The target is GTP cyclohydrolase from Thermoactinomycetaceae, possibly a single domain of it.

Target sequence: MFLAILHYLLTAEEVAKHRQAHRDYLDTCYRKKQLIASGPMVPPTGGLILFRVKKREEVEQIIEQDPFFKNGVAEYQVMEFDAVKSDPEFRAMFLDE

Starting binder: MSKEEAKELFKNLMERFSKPPLKPKGRLAKRMFENRKKALDFAMKNLRKEGEKLSPEEKKEIERILKQYKKKLEEEEKKRKKKKR

Modelled complex:
Amino acid sequence: MFLAILHYLLTAEEVAKHRQAHRDYLDTCYRKKQLIASGPMVPPTGGLILFRVKKREEVEQIIEQDPFFKNGVAEYQVMEFDAVKSDPEFRAMFLDE
Amino acid sequence: MSKEEAKELFKNLMERFSKPPLKPKGRLAKRMFENRKKALDFAMKNLRKEGEKLSPEEKKEIERILKQYKKKLEEEEKKRKKKKR
Repeated sequence: MFLAILHYLLTAEEVAKHRQAHRDYLDTCYRKKQLIASGPMVPPTGGLILFRVKKREEVEQIIEQDPFFKNGVAEYQVMEFDAVKSDPEFRAMFLDE
Repeated sequence: MSKEEAKELFKNLMERFSKPPLKPKGRLAKRMFENRKKALDFAMKNLRKEGEKLSPEEKKEIERILKQYKKKLEEEEKKRKKKKR
């Protein structure tokens, strides 16, 4: 599984200018069933994106087109982990297809 | 942006970019370098608008951070080209 950690590079004011475009873009990714969940950190110094796609190349392609990445609003860290334990319903829906 | 907001942005960027990178390698690395540079340029422009000057030490640290990342980016690109042969 892949997790992206987003860290804002700009002020909250500058982030706000791009927030709607970012959300609209993620909506397209959700419609394509590419994402599992996403949202701001608490406190909102950045965000998290949990990916449904299984290949690093697909994750990077999604990030490349994200308005937050394209406009330098946030820096992204992509982490891969092996979900050796999971809720059985979560696994059936997202991991085993 | 206020003077205090500009100072805080600059401080936060310098602190984050001085640490070992939280950065993926590969195809995103070039854009990430450019985005780091853009963020620093933005912070510096806002400091200048507020009449703030960077110390010689701060200027040297910015140069070190960018040079270090650029060097890693060039090394990564060479490795990728060798693997394609």

All structures and binding effects here come from computation rather than measurement.

The first mutant, Arg16Phe, is expected to reduce affinity sharply. In the starting design, our baseline, Arg16 on the first helix lies against target His7 and hydrogen-bonds to the backbone of target Tyr8. Phenylalanine cannot make that bond, which may be why the mutant has no reliable placement on the target.

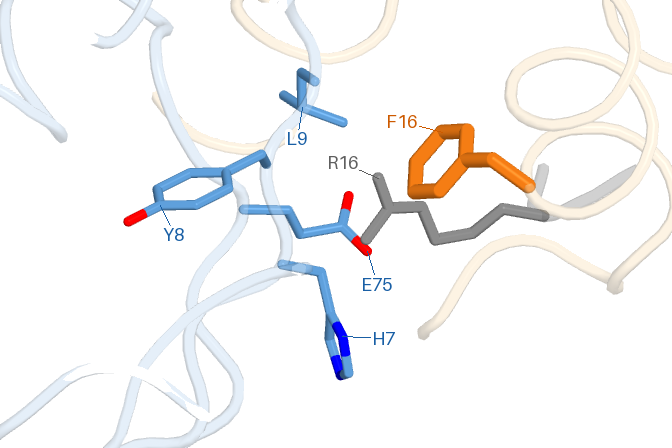
Arg16Phe near target His7, Tyr8, Leu9 and Glu75, with the old side chain gray, the new one orange and target residues blue. The close-ups each come from a single predicted structure, whose polar contacts are dashed; a bond that most other predictions lack is treated as absent in the text.

Met14Leu, on the same helix, is expected to reduce affinity. Neither side chain holds a contact with the target, but binder Met1, Leu9 and Leu13 lose contacts along target residues 9 to 11. Branched leucine may alter how the helix sits.

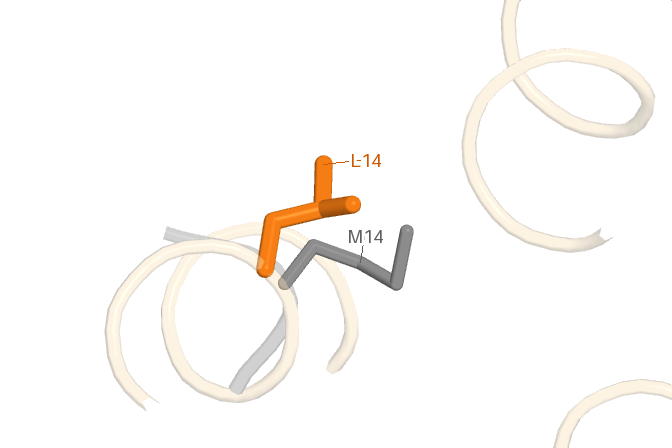
Met14Leu, with the old binder overlaid on the new pose and no target residue close enough to draw.

Combining Leu22Lys, Lys25Gln and Asn35Pro gives a large expected drop in affinity. In the baseline, loop residues Leu22 and Lys25 respectively touch target Gln77 and graze target Glu60, while Asn35 hydrogen-bonds to the backbone of target Phe69. No convincing complex emerges for the mutant. Proline cannot supply that bond and probably distorts the second helix, though none of the swaps is tested alone.

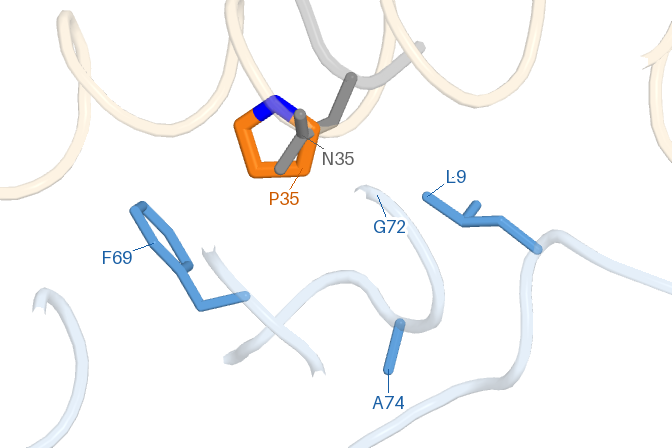
Asn35Pro beside target Leu9, Phe69, Gly72 and Ala74.

With Pro21Ala, expected affinity is about the same. Neither residue steadily engages the target from this loop position, so proline's rigidity seems dispensable here.

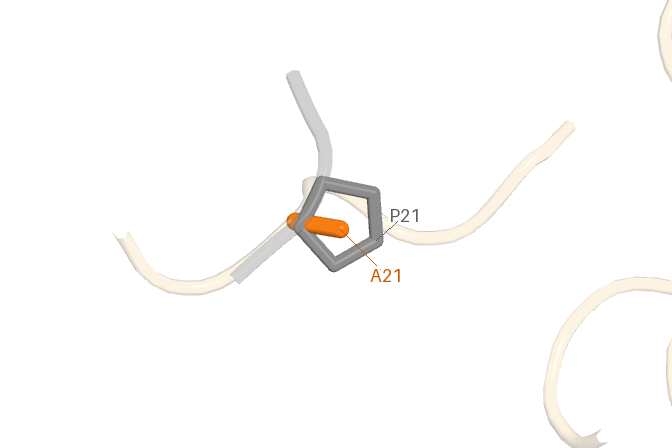
Pro21Ala, with no target residue near enough to show.

Ile62Val is expected to reduce affinity. Both residues sit on the third helix without lasting target contact, yet the first helix loses contacts much as it does with Met14Leu. Removing a methyl group might loosen the binder's own packing.

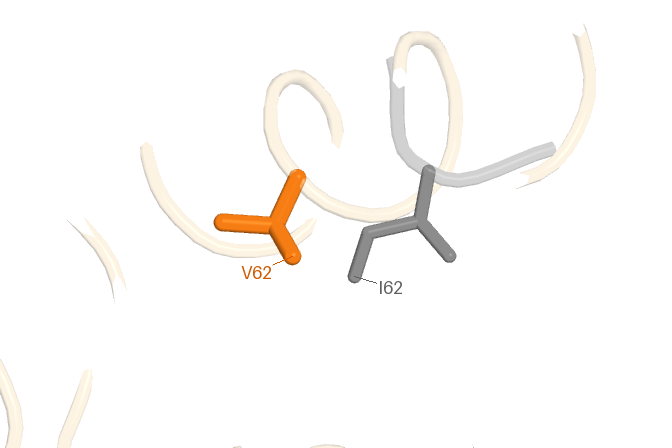
Ile62Val, with the old binder laid over the new pose and no target residue in range.

Together, Phe17Tyr, Leu22Ser and Arg36Lys leave expected affinity essentially unchanged. Tyr17 only brushes target Leu9, where phenylalanine packed against it. Ser22 trades leucine's contact with target Gln77 for a hydrogen bond to target Glu75, and Lys36 preserves arginine's salt bridge to that glutamate. Gains and losses may cancel.

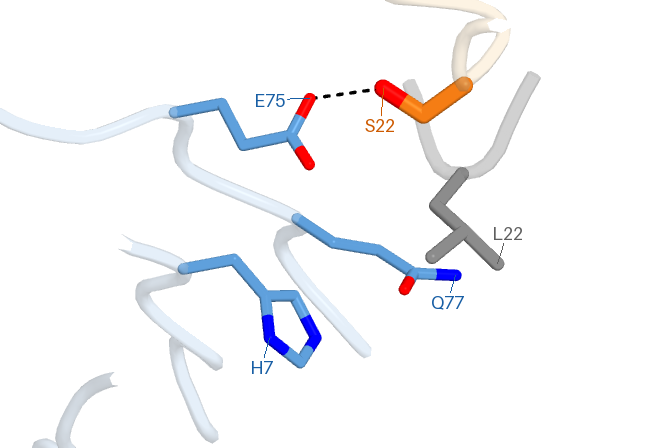
Leu22Ser among target His7, Glu75 and Gln77.

Phe42Tyr is expected to make little difference to affinity. On the second helix, phenylalanine rests against target Leu10 and Glu14, while tyrosine keeps only Leu10. Either ring seems adequate for covering that leucine.

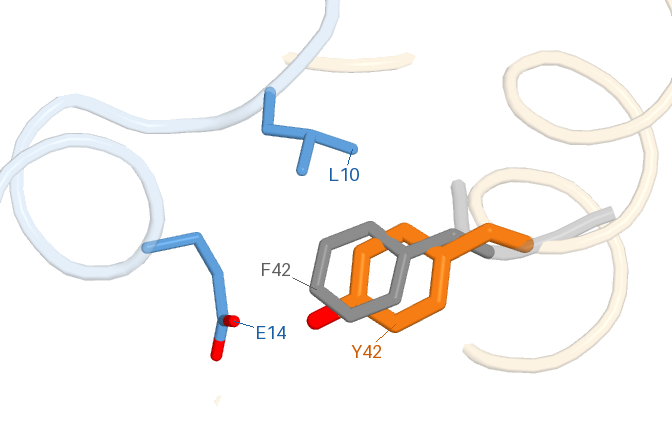
Phe42Tyr next to target Leu10 and Glu14.

Asn12Lys is expected to reduce affinity. Neither residue makes steady target contact, but the surrounding first helix again loses some of its hold on target residues 9 to 11. The contacts do not reveal why lysine has this effect.

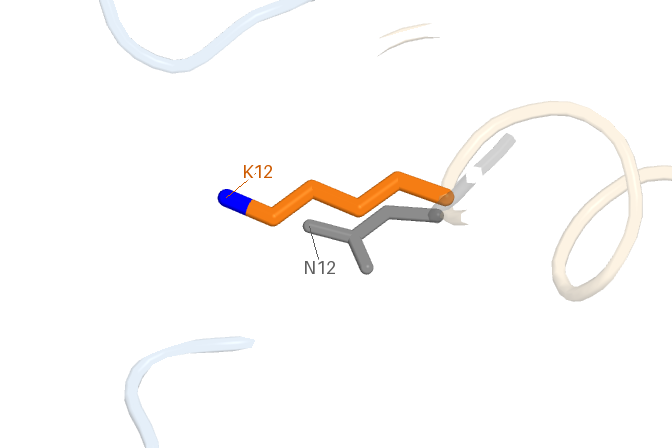
Asn12Lys, with the old binder superimposed on the new pose and no target residue close enough to draw.

The combination of Leu22Tyr, Lys25Gln and Met32Gln is expected to enhance affinity, and it becomes the baseline. Tyr22 gives up leucine's contact with target Gln77 and finds no steady replacement. Gln25 moves from lysine's glancing contact with target Glu60 to a hydrogen bond with the backbone of target Val78. On the second helix, Gln32 keeps methionine's packing against target Phe69 and adds a hydrogen bond to the backbone of target Tyr76.

Glutamine amides are well suited to exposed backbone on a strand like this one, but the swaps arrive together and share the credit. Lys25Gln also appeared alongside Asn35Pro, so it is no guarantee on its own.

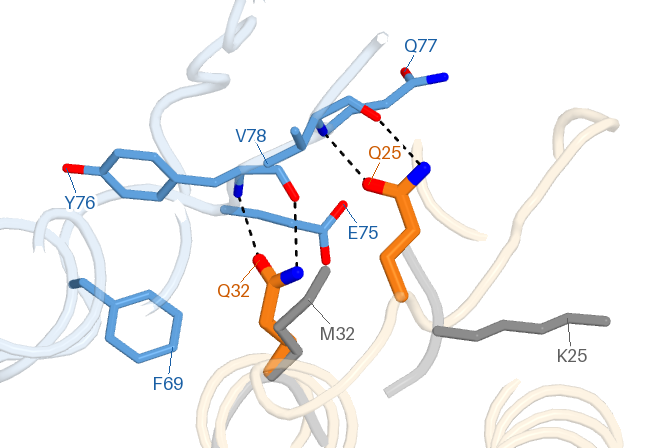
Met32Gln and Lys25Gln near target Phe69, Glu75, Tyr76, Gln77 and Val78.

Pro24Phe is expected to enhance affinity further and is carried into the baseline. Proline had no steady contact from this loop position, whereas the larger ring reaches target Glu75. Binder Arg16 now forms a salt bridge with that glutamate, and Tyr22 hydrogen-bonds to the backbone of target Gln77. The swap probably helps both by adding contact surface and by reseating the loop.

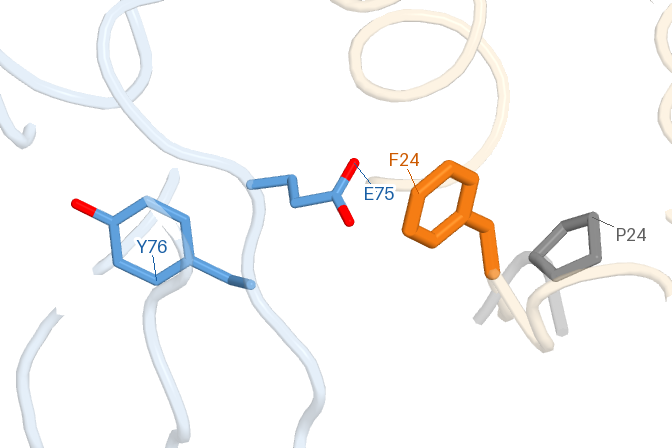
Pro24Phe beside target Glu75 and Tyr76.

Tyr22Leu, which restores the original residue, is expected to reduce affinity greatly. In this baseline, Tyr22 packs against target Gln77 and hydrogen-bonds to both its side chain and its backbone. Leucine retains only the packing. Since leucine and serine were about equally acceptable in the earlier designs, tyrosine's value may depend on the remodelled loop around it.

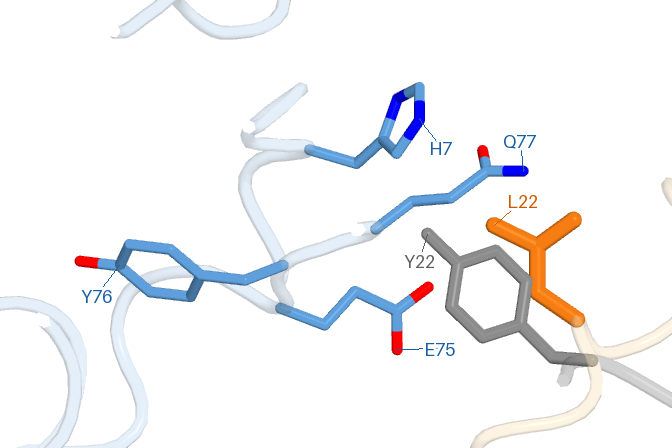
Tyr22Leu with target His7, Glu75, Tyr76 and Gln77.

Leu13Arg is expected to enhance affinity, so it joins the baseline. Leucine simply packed against target Leu9. Arginine keeps that contact, reaches target Leu10 and hydrogen-bonds to the backbone of target Leu9. Its long hydrocarbon stem and polar tip plausibly suit a loop offering both greasy side chains and accessible backbone.

The binder also shifts on the target. Its Met1 moves from target Thr11 to Ala12, while its Glu5 and Glu8 meet target Pro44 and Pro43, respectively. The first helix thus engages an additional target loop.

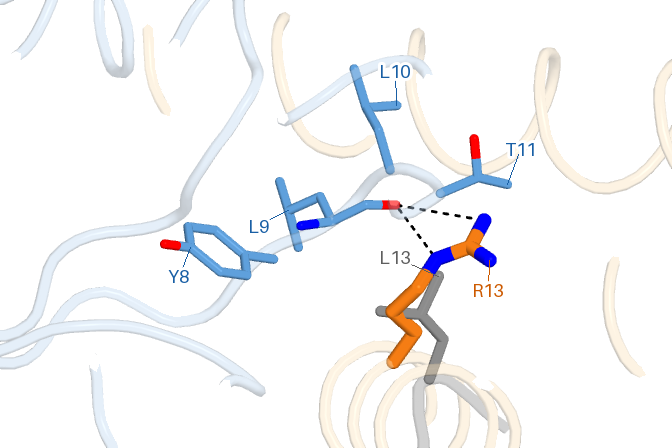
Leu13Arg near target Tyr8, Leu9, Leu10 and Thr11, with the old binder overlaid on the new pose.

Making Glu8Lys, Pro21Ala and Lys72Glu together is expected to reduce affinity substantially. Glu8 packed against target Pro43 and Thr45, but lysine holds neither, and binder Met1 and Glu5 lose their new contacts too. Ala21 drops proline's faint touch on target Glu75, and position 72, on the third helix, has no steady contact either way. Glu8Lys is the natural suspect, although it is not isolated and Pro21Ala was only neutral on an earlier baseline.

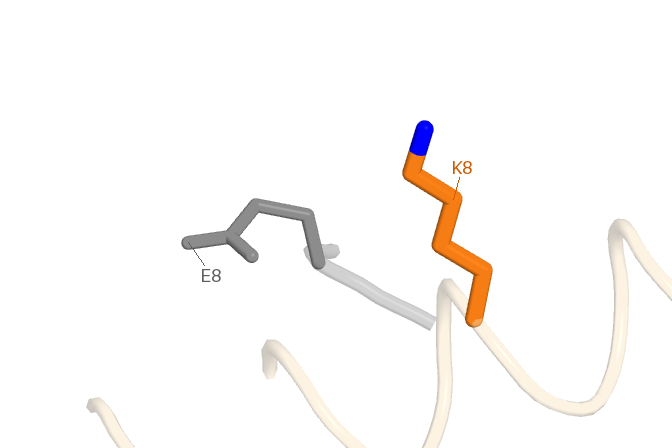
Glu8Lys, with the old binder placed on the new pose and no target residue near enough to show.

For the mutant with Leu9Ser, Asn12Thr and Phe24Ile, expected affinity falls steeply. In the baseline, binder Leu9 nestles among target Tyr8, Thr11, Ala12 and Thr45, Asn12 touches target Thr45, and Phe24 now lies against target Tyr76 and Val78. The mutant cannot be placed with confidence. Shrinking the hydrophobic side chains at 9 and 24 probably undermines separate patches at once, but the individual costs are unknown.

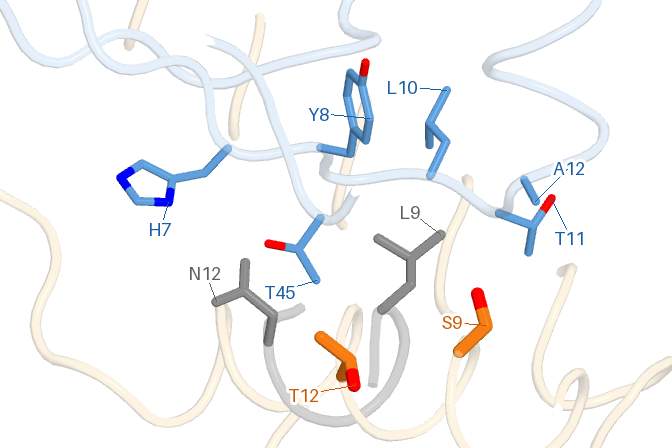
Leu9Ser and Asn12Thr, with the mutant laid onto the earlier pose, near target His7, Tyr8, Leu10, Thr11, Ala12 and Thr45.

Asp41Ala is expected to reduce affinity sharply. Neither residue at this second-helix position steadily touches the target, yet binder Met1, Glu5 and Glu8 lose their contacts with target Ala12, Pro44 and Pro43. The effect is presumably indirect.

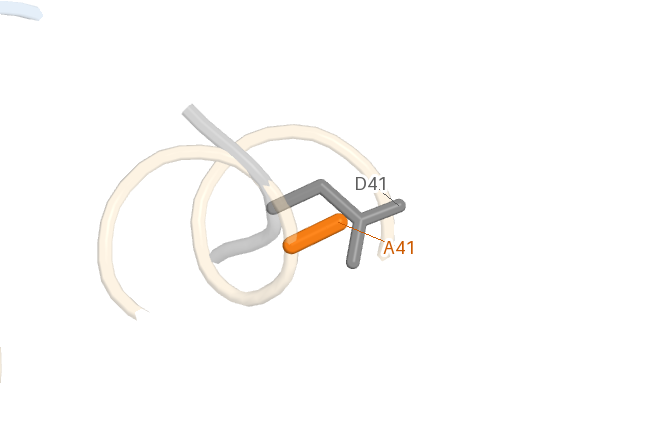
Asp41Ala, with no target residue close enough to draw.

Lys30Arg also brings a large expected reduction in affinity. The swap keeps the charge, and neither side chain maintains target contact from the second helix, but Met1, Glu5 and Glu8 come away just as before. Nothing local explains this, which suggests that the modelled placement of the first helix is fragile.

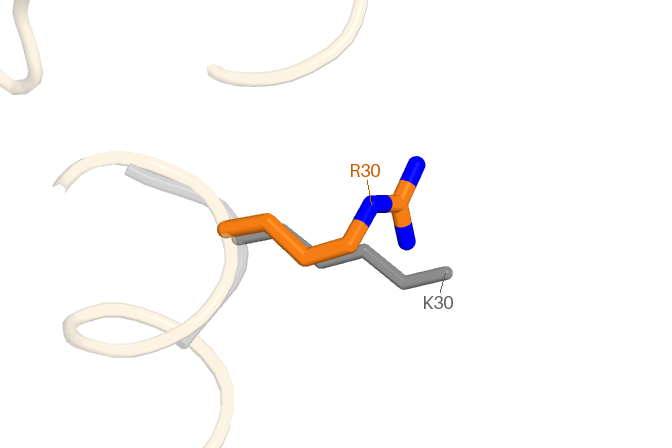
Lys30Arg, with no target residue in range.

The best design overall carries Leu13Arg, Leu22Tyr, Pro24Phe, Lys25Gln and Met32Gln. It has a confidently modelled interface and is expected to bind far more strongly than the starting design.

Final binder: MSKEEAKELFKNRMERFSKPPYKFQGRLAKRQFENRKKALDFAMKNLRKEGEKLSPEEKKEIERILKQYKKKLEEEEKKRKKKKR

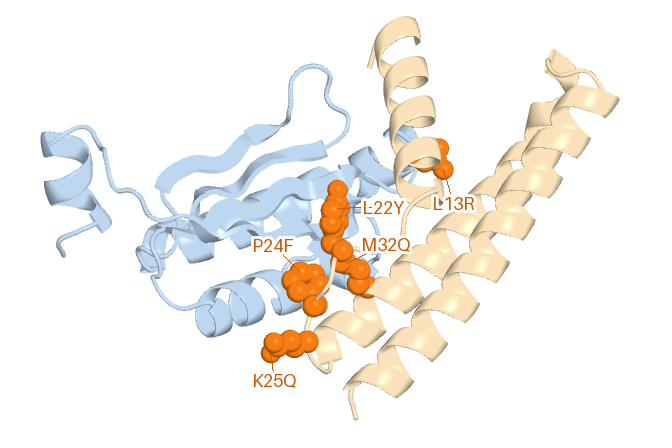
The whole final complex, with the target pale blue, the binder pale orange and side chains that differ from the start as orange spheres.

The predictions favor a binder that pairs packing with hydrogen bonds to the target's backbone. Along target residues 7 to 12, that means arginine at binder positions 13 and 16, leucine at 9, and an aromatic ring at 42 against target Leu10. Binder Glu5, Glu8 and Asn12 extend this surface to target residues 43 to 45.

Along the target strand from Glu75 to Val78, the favored arrangement is binder Tyr22, Phe24 and Gln32, with positive charges at 16 and 36 pairing with Glu75. Gln25 stays too, though it has no steady contact in the final model. At the target helix spanning Glu60 to Phe69, binder Leu28 and Arg31 provide packing, Arg27 pairs with Glu64, and Asn35 bonds to the Phe69 backbone.

The predictions argue against phenylalanine at binder position 16 and against returning to leucine at 22 once the loop is remodelled. With less certainty, they also disfavor proline at 35, lysine at 8 and smaller side chains at 9 and 24. Finally, positions that miss the target are not necessarily free to change, since even conservative swaps at 14, 30 and 62 lower predicted affinity.